Biochemist: The target is a PIN domain-containing protein from Actinomycetota: MLSYYLDSSAILKIIFKEDESAALVKFITEPAITSSISRVEVLRTVQRIDPSRVQLAQSELAKINIVEPIPSILTIAENFSHEVTLRSLDAIHVATLIFLSTATGGLITYDKLMAKNAEQLGLRVLAPGTKN

The starting binder is a nanobody: QVQLQESGGGLVQAGGSLRLSCTTSGRTSGINVKSWFRQAPGEEREFVGAINLLANVTDYADSVKGRFTISRDNAKNTFYLQMNSLKTEDTAVYYCAAGKEMEFDDREAYDYWGQGTQVTVSS

The two are predicted to dock like this:
């Protein structure tokens, strides 16, 4: 029903089946959304950790709707207040989510710093399968 | 514990300009979305425009785009609505609001509201 934005930490959970992966996969009922920078982050990580999973990673990425970091998105990322402590690539993820506005159900991330900053910005943040 | 106070309303001729102010006091931690709404007699309160202070992103209702501009003065805990090229249909009570959520045009996303200031645009 709702499409969620996945950062690269969430996509990697799907590829490297971890404790949260089953809950994450069941939670995503519509094609997800991510930035094209996720392809770089995910594929470089997979090549480094387990190159035998590169084809799986490409297959999973192909299921996700890609948003390019167009100038409007980059402008959002560069104008965050100093109180937003995101690193550059994470700022692009969050700016992409802001650009998409109400078209998404929120952010799925397992990166605690990204989650904290996104919540501070007033965005809905989820991490399916995590324990209290 | 957050209080909002509007000022700057009044009577103005069509084509004129007016600037509204909203001053925030109290504990504002986590309250980073500020907005203007308006309500004409017999109508529901409608969205005018908003800003997310952390993202530095603004948005406006289509009926006011290009004529109204939101700005802020963080040192004074004040944000403004500059209204230019005013029309008689802009006549309303204007309210400022503050909240945590980035759903700008959803009046239920706002936890705190001012008492309102009357703007009257005569022909």
């Amino acid at each position: 029903m709702l499409s969620y934005y996945l950062d690269s930490s969430a996509i990697l959970k799907i590829i490297f089946k971890e404790d949260e992966s089953a809950a994450l996969v069941k939670f995503i009922t519509e094609p997800a959304i991510t930035s094209s920078i996720s392809r770089v982050e995910v594929l470089r990580t997979v090549q480094r950790i387990d190159p035998s999973r590169v084809q799986l990673a490409q297959s999973e990425l192909a299921k996700i709707n890609i948003v390019e970091p167009i100038p409007s998105i980059l402008t959002i990322a560069e104008n965050f207040s100093h109180e937003v402590t995101l690193r550059s690539l994470d700022a692009i993820h969050v700016a992409t989510l802001i650009f998409l506005s109400t078209a998404t159900g929120g952010l799925i991330t397992y990166d605690k710093l990204m989650a904290k900053n996104a919540e501070q910005l007033g965005l809905r943040v989820l991490a399916p399968g995590t324990k209290n | 514990q957050v209080q909002l106070q509007e000022s700057g309303g009044g009577l103005v001729q069509a084509g004129g300009s007016l600037r509204l102010s909203c001053t925030t006091s109290g504990r504002t931690s986590g309250i980073n979305v500020k907005s203007w709404f308006r309500q004409a007699p017999g109508e529901e309160r409608e969205f005018v425009g908003a800003i997310n202070l952390l993202a530095n992103v603004t948005d406006y209702a289509d009926s006011v785009k290009g004529r109204f501009t939101i700005s802020r003065d963080n040192a004074k805990n004040t944000f403004y609505l500059q209204m230019n090229s005013l029309k008689t249909e802009d006549t309303a009570v204007y309210y400022c609001a503050a909240g945590k959520e980035m759903e700008f045009d959803d009046r239920e996303a706002y936890d705190y509201w001012g008492q309102g200031t009357q703007v009257t645009v005569s022909s």

Where do they meet?

Structural biologist: The site combines the target's helical residues Ile76, Asn79, Ile98, Gln120 and Leu121 with its loop residues Phe80, Ser81, Glu83, Val84, Gly122 and Leu123. The nanobody engages it mainly through CDR2 and CDR3. Numbering runs sequentially along each chain, not by an antibody scheme. Every structure and effect here comes from computed predictions of the interface, not from measurement.

Biochemist: The first trial is Asn56Leu + Val57Met, in CDR2. What happens?

Structural biologist: Asn56 starts out hydrogen-bonded to the backbone of target Asn79, while Val57 rests against target Ile76 and Ile98. The variant is predicted to bind far worse and cannot be placed reliably. A lost polar contact or crowding by the longer methionine could be responsible, but the two changes cannot be separated. The starting design remains the baseline.

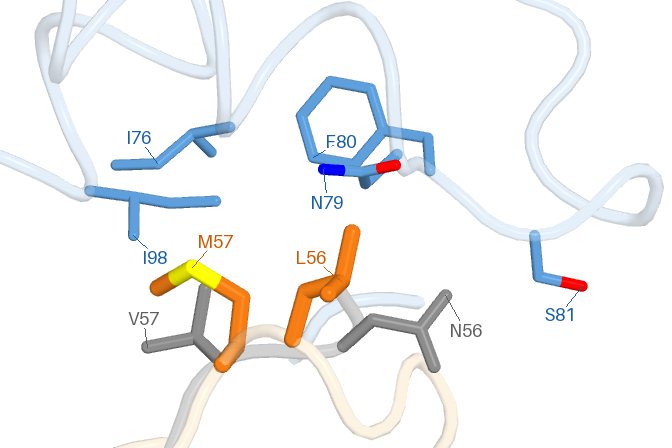
Asn56Leu + Val57Met overlaid on the earlier pose, with old side chains gray, new ones orange, and target Ile76, Asn79, Phe80, Ser81 and Ile98 blue. The close-ups each come from a single predicted structure, whose polar contacts are dashed; a bond that most other predictions lack is treated as absent in the text.

Biochemist: What about Asn52Ser, also in CDR2?

Structural biologist: Asn52 hydrogen-bonds to the backbone of target Leu121. With serine, the design is predicted to bind worse, so the change is dropped. Ser52 makes no lasting contact, probably because it is too short, although binder Asn32 picks up a bond to that backbone.

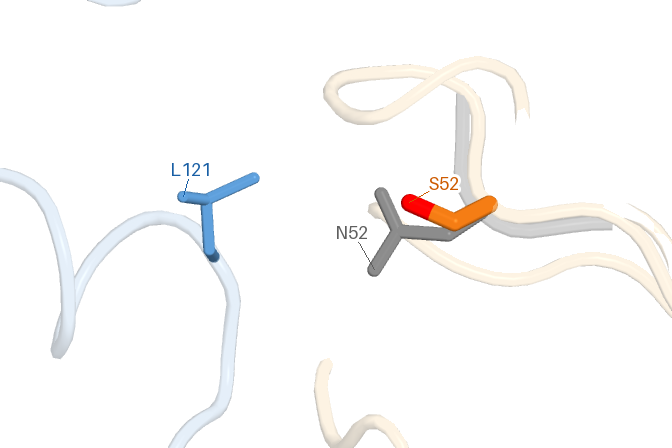
Asn52Ser beside target Leu121.

Biochemist: And Met102Val, in CDR3?

Structural biologist: Met102 lies against target Ile98 and Leu123, and its backbone bonds to that of target Gly122. The valine version is predicted to bind far worse, with no dependable pose. A short, branched side chain plausibly cannot reach this hydrophobic patch. Methionine stays.

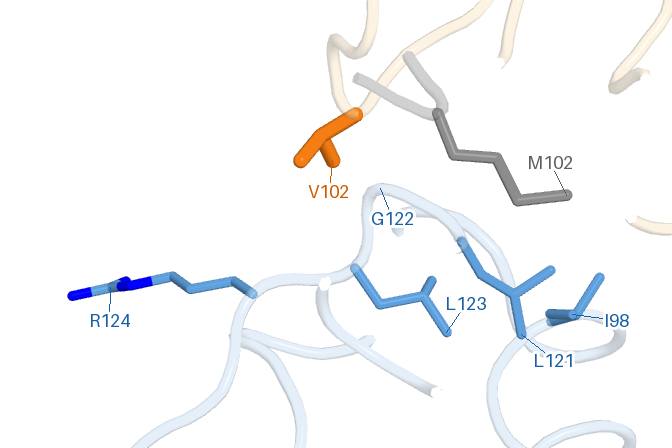
Met102Val overlaid on the earlier pose, near target Ile98, Leu121, Gly122 and Leu123.

Biochemist: Next door, Glu101Lys reverses a charge. How does it fare?

Structural biologist: Glu101 only grazes target Gly122. This design is predicted to bind better and becomes the baseline. Lys101 makes the same marginal contact, and binder Leu54 loses its packing against target Leu121. Longer-range electrostatics might contribute, but the contacts do not explain the gain.

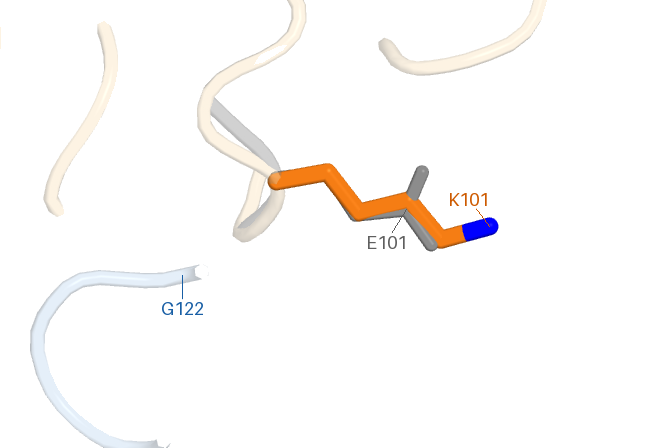
Glu101Lys beside target Gly122.

Biochemist: What does Asn32His + Asn52Met do?

Structural biologist: Asn32, in CDR1, brushes target Gln120, and Asn52 has its bond to target Leu121. The pair is predicted to bind far worse and is discarded. No trustworthy pose emerges. Two larger side chains may crowd this edge of the site, though neither can be blamed individually.

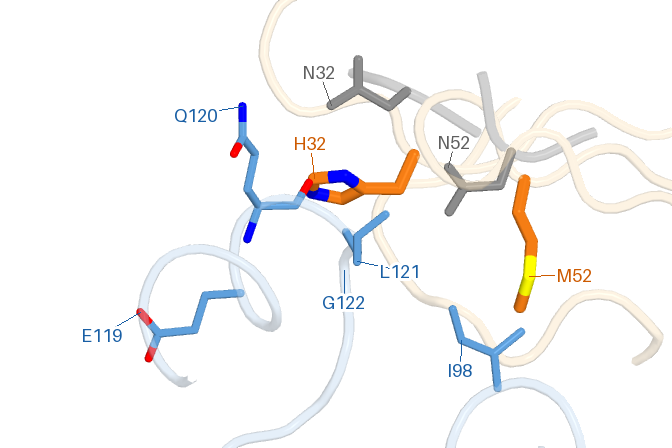
Asn32His + Asn52Met near target Ile98, Gln120, Leu121 and Gly122.

Biochemist: And Val57Ala + Lys100Gly?

Structural biologist: Val57 sits against target Ile76, while Lys100 in CDR3 lightly touches target Leu121 and Gly122. This variant is predicted to bind far worse, so the baseline stands. Its placement is uncertain. Alanine offers less hydrophobic surface and glycine may loosen CDR3; either could matter.

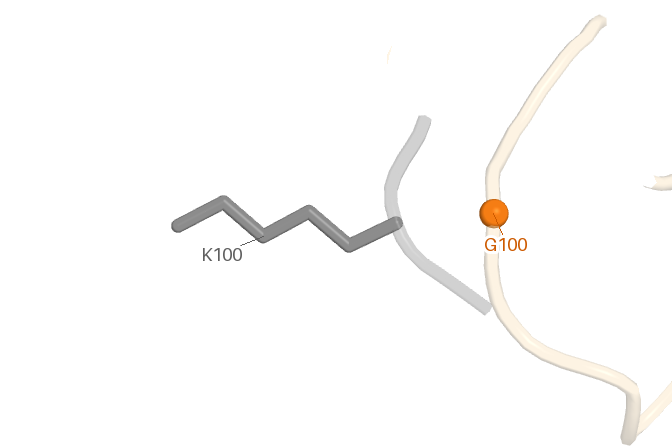
The Lys100Gly change, with no target residue close enough to draw.

Biochemist: Further along CDR3, what about Glu108Gly?

Structural biologist: Glu108 has no persistent contact with the target. With glycine there, the design is predicted to bind worse, and glutamate is retained. Gly108 makes no steady contact either, while binder Met102 gains packing against target Gly122. Nothing in those contacts accounts for the loss.

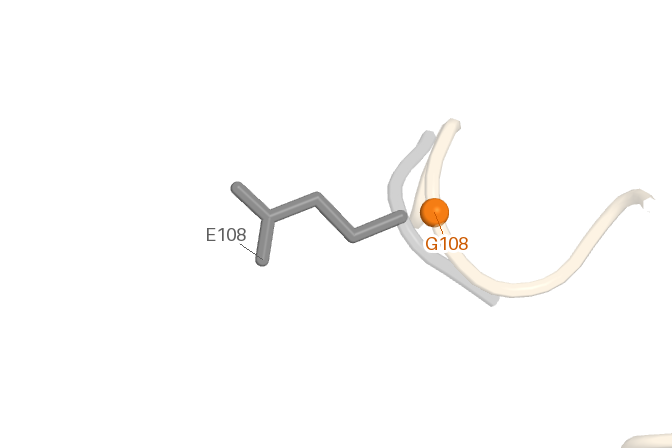
Glu108Gly, with no target residue within drawing range.

Biochemist: How does Asn56Tyr compare?

Structural biologist: Asn56 bonds to the backbone of target Asn79. The tyrosine variant is predicted to bind about as well as the baseline and is not adopted. Tyr56 only skims Asn79, but binder Asn32 gains a bond to the backbone of target Gln120, and binder Leu54 packs against target Ser81. The original bond seems dispensable, or these contacts compensate.

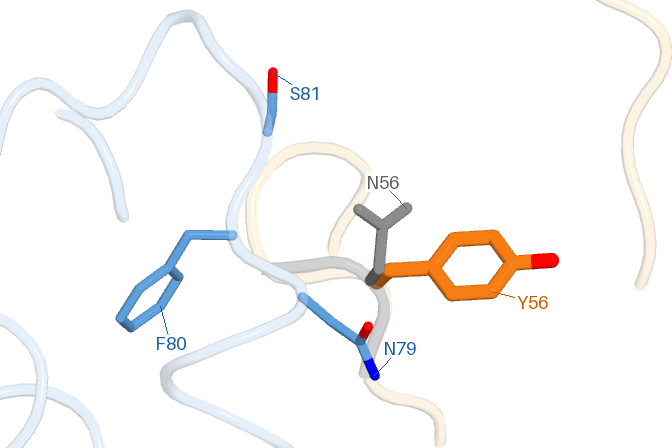
Asn56Tyr beside target Asn79, Phe80 and Ser81.

Biochemist: What happens with Ile31Tyr, in CDR1?

Structural biologist: Ile31 does not consistently touch the target. The variant is predicted to bind better, so Tyr31 joins Lys101 in the baseline. The tyrosine makes no stable contact itself, but binder Leu54 regains target Leu121 and binder Met102 settles against target Gly122. An indirect effect on how the loops sit is possible.

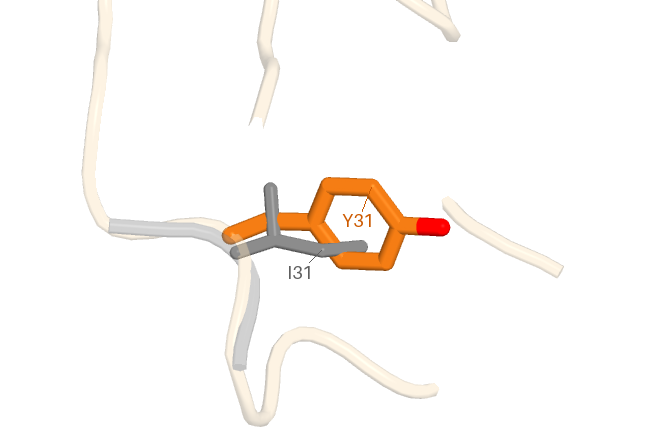
Ile31Tyr, with no target residue near enough to show.

Biochemist: Back in CDR2, what about Leu54Ile + Asn56Leu?

Structural biologist: Leu54 shares a backbone-to-backbone hydrogen bond with target Ser81 and packs against target Glu83, Gln120 and Leu121. Asn56 bonds to target Asn79. The combination is predicted to bind far worse and is dropped. Ile54 keeps leucine's contacts and adds a bond to Ser81, while Leu56 trades the Asn79 bond for packing against Ser81. That hardly explains so large a loss. Both pairs containing Asn56Leu fare badly, which casts suspicion on it without isolating it.

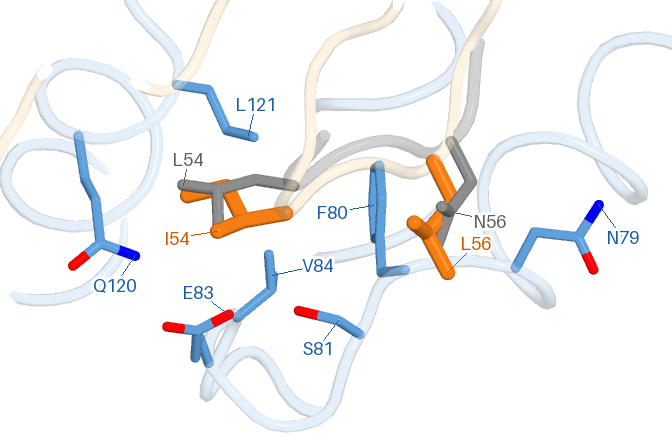
Leu54Ile + Asn56Leu among target Asn79, Ser81, Glu83, Gln120 and Leu121.

Biochemist: And Leu54Ser alone?

Structural biologist: Leu54 bridges the site, from target Ser81 and Glu83 to Gln120 and Leu121. With serine, the nanobody is predicted to bind far worse. The backbone bond to Ser81 survives, but the packing disappears, suggesting that this position needs nonpolar bulk as well. Leucine stays.

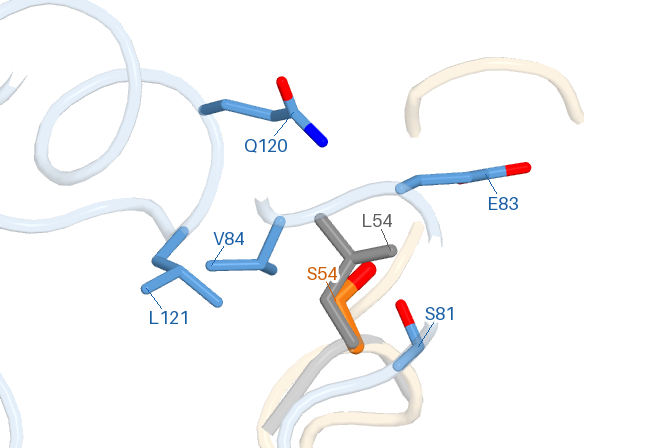
Leu54Ser among target Ser81, Glu83, Val84, Gln120 and Leu121.

Biochemist: What comes of Lys101Arg + Glu108Gly?

Structural biologist: Lys101 grazes target Gly122, and Glu108 has no regular target partner. Predicted binding is essentially unchanged, and neither change is kept. Arg101 also just grazes Gly122, and Gly108 stays uninvolved. Arginine preserves the positive charge, which may be why it is tolerated, though opposing effects could cancel.

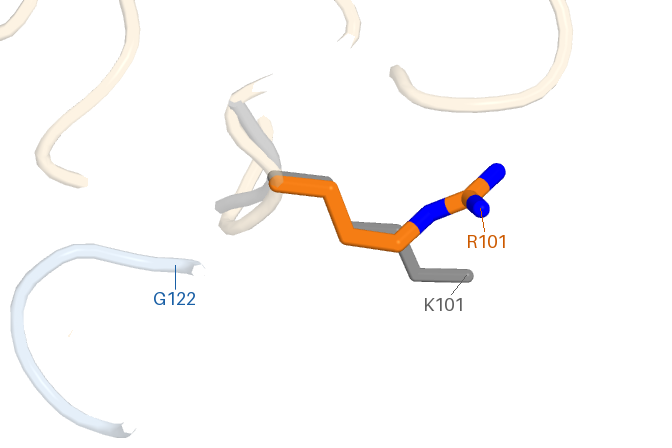
The Lys101Arg change beside target Gly122.

Biochemist: How about Asn52His?

Structural biologist: Asn52 still bonds to the backbone of target Leu121. The histidine design is predicted to bind about equally well, so asparagine remains. His52 keeps that bond and also packs against Leu121, consistent with one hydrogen-bond donor replacing another. Binder Leu54 shifts some packing from target Leu121 to Ser81, and binder Met102 from target Gly122 to Leu121.

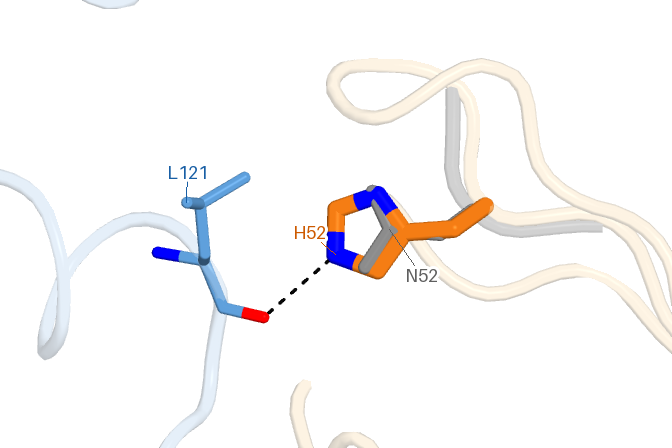
Asn52His beside target Leu121.

Biochemist: What does Met102Trp do?

Structural biologist: Met102 now lies against target Ile98, Gly122 and Leu123, with its backbone bond to Gly122. The variant is predicted to bind worse and is set aside. Trp102 retains the bond and the Ile98 and Leu123 contacts, but no longer packs against Gly122. Taken with valine, this suggests that a long, flexible side chain fits better than a short branch or a rigid ring.

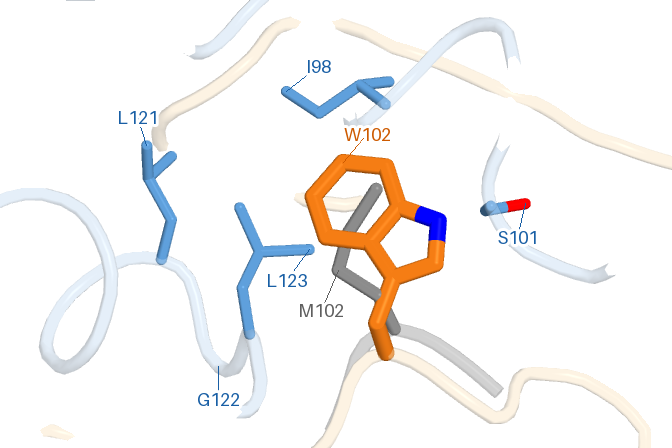
Met102Trp near target Ile98, Ser101, Leu121, Gly122 and Leu123.

Biochemist: And Asn52Met by itself?

Structural biologist: It replaces the amide that bonds to the backbone of target Leu121. The design is predicted to bind worse, leaving the baseline as it is. Met52 merely packs against Leu121, whose backbone now bonds to binder Asn32. Binder Val57 gains target Ile98, binder Met102 swaps packing against target Gly122 for target Ser101, and binder Asn56 loses its bond to target Asn79. Accommodating a long nonpolar chain may unsettle CDR2.

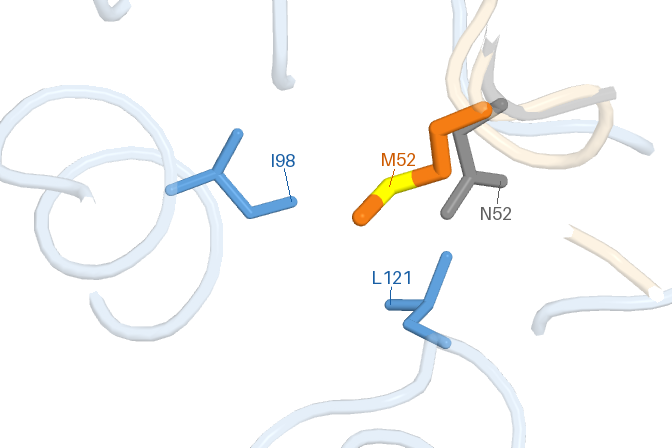
Asn52Met beside target Ile98 and Leu121.

Biochemist: How does Glu108Gly fare alone, now that Tyr31 is present?

Structural biologist: Glu108 still lacks a steady target contact. This time predicted binding is about the same, and the change is not carried forward. Gly108 likewise has no partner. The earlier penalty may depend on the surrounding sequence or reflect variation between predictions.

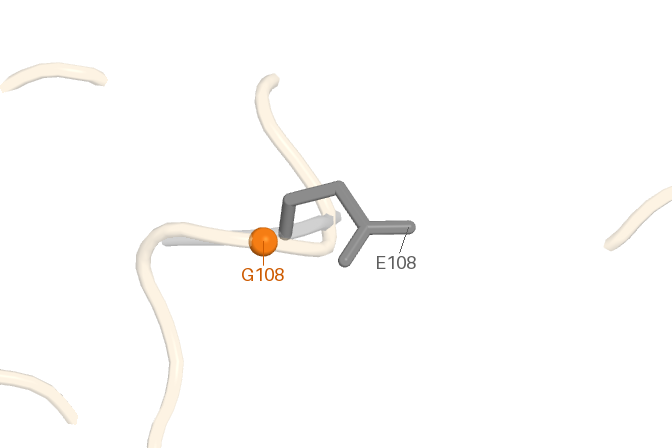
Glu108Gly, with no target residue close enough to appear.

Biochemist: What about Val33Ile + Asn52Ser?

Structural biologist: Val33, in CDR1, has no sustained target contact, while Asn52 bonds to target Leu121. Together the changes give a design that is predicted to bind better, and it becomes the baseline. Ile33 and Ser52 each lightly touch Leu121, and binder Met102 moves its packing from target Gly122 onto Leu121. Serine alone is unfavorable in the starting design, so perhaps the larger isoleucine complements the smaller serine. However, Tyr31 and Lys101 are also present now, and neither new change can take sole credit.

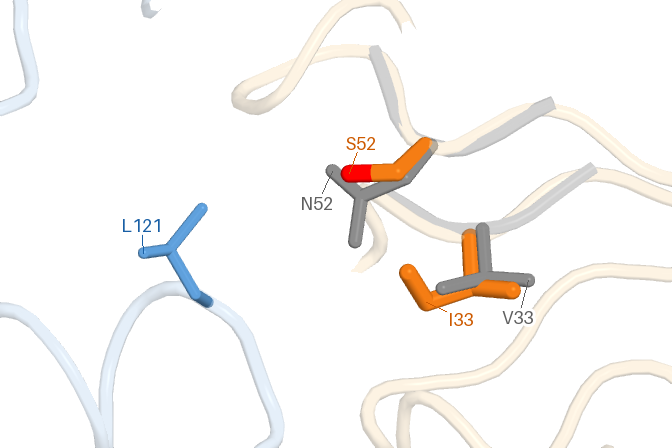
Val33Ile + Asn52Ser beside target Leu121.

Biochemist: Which design is best overall?

Structural biologist: The one carrying Ile31Tyr + Val33Ile + Asn52Ser + Glu101Lys. It is predicted to bind far better than the start, with a confidently modelled interface. Its sequence is: QVQLQESGGGLVQAGGSLRLSCTTSGRTSGYNIKSWFRQAPGEEREFVGAISLLANVTDYADSVKGRFTISRDNAKNTFYLQMNSLKTEDTAVYYCAAGKKMEFDDREAYDYWGQGTQVTVSS

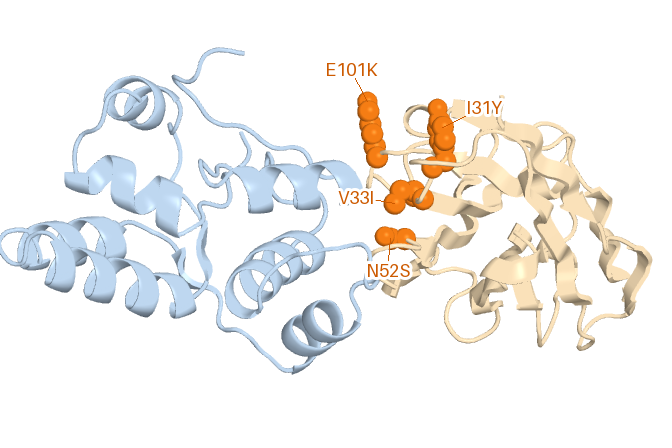
The final complex, with the target pale blue, the binder pale orange, and side chains that differ from the start as orange spheres.

Biochemist: So what does this target want from a binder?

Structural biologist: The predictions favor two anchors that combine a backbone hydrogen bond with nonpolar packing. Binder Leu54 bonds to target Ser81 and lies against Glu83, Gln120 and Leu121. Binder Met102 bonds to target Gly122 and reaches across Ile98, Leu121 and Leu123. Around them, the binder's small Ala55 meets target Phe80, its hydrophobic Val57 covers target Ile76, and its polar Asn56 bonds to and packs against target Asn79, although tyrosine is tolerated at 56.

The favored changes lie outside these anchors: tyrosine at binder position 31, a positive charge at 101, and isoleucine at 33 paired with serine at 52. Without that pairing, position 52 does best with a donor that reaches the target backbone, asparagine or histidine.

The predictions argue against serine at binder position 54, valine or tryptophan at 102, and methionine at 52, while glycine at 108 offers nothing. His32, Ile54, Leu56, Met57, Ala57 and Gly100 also warrant caution in the binder, though the evidence against them comes only from paired changes.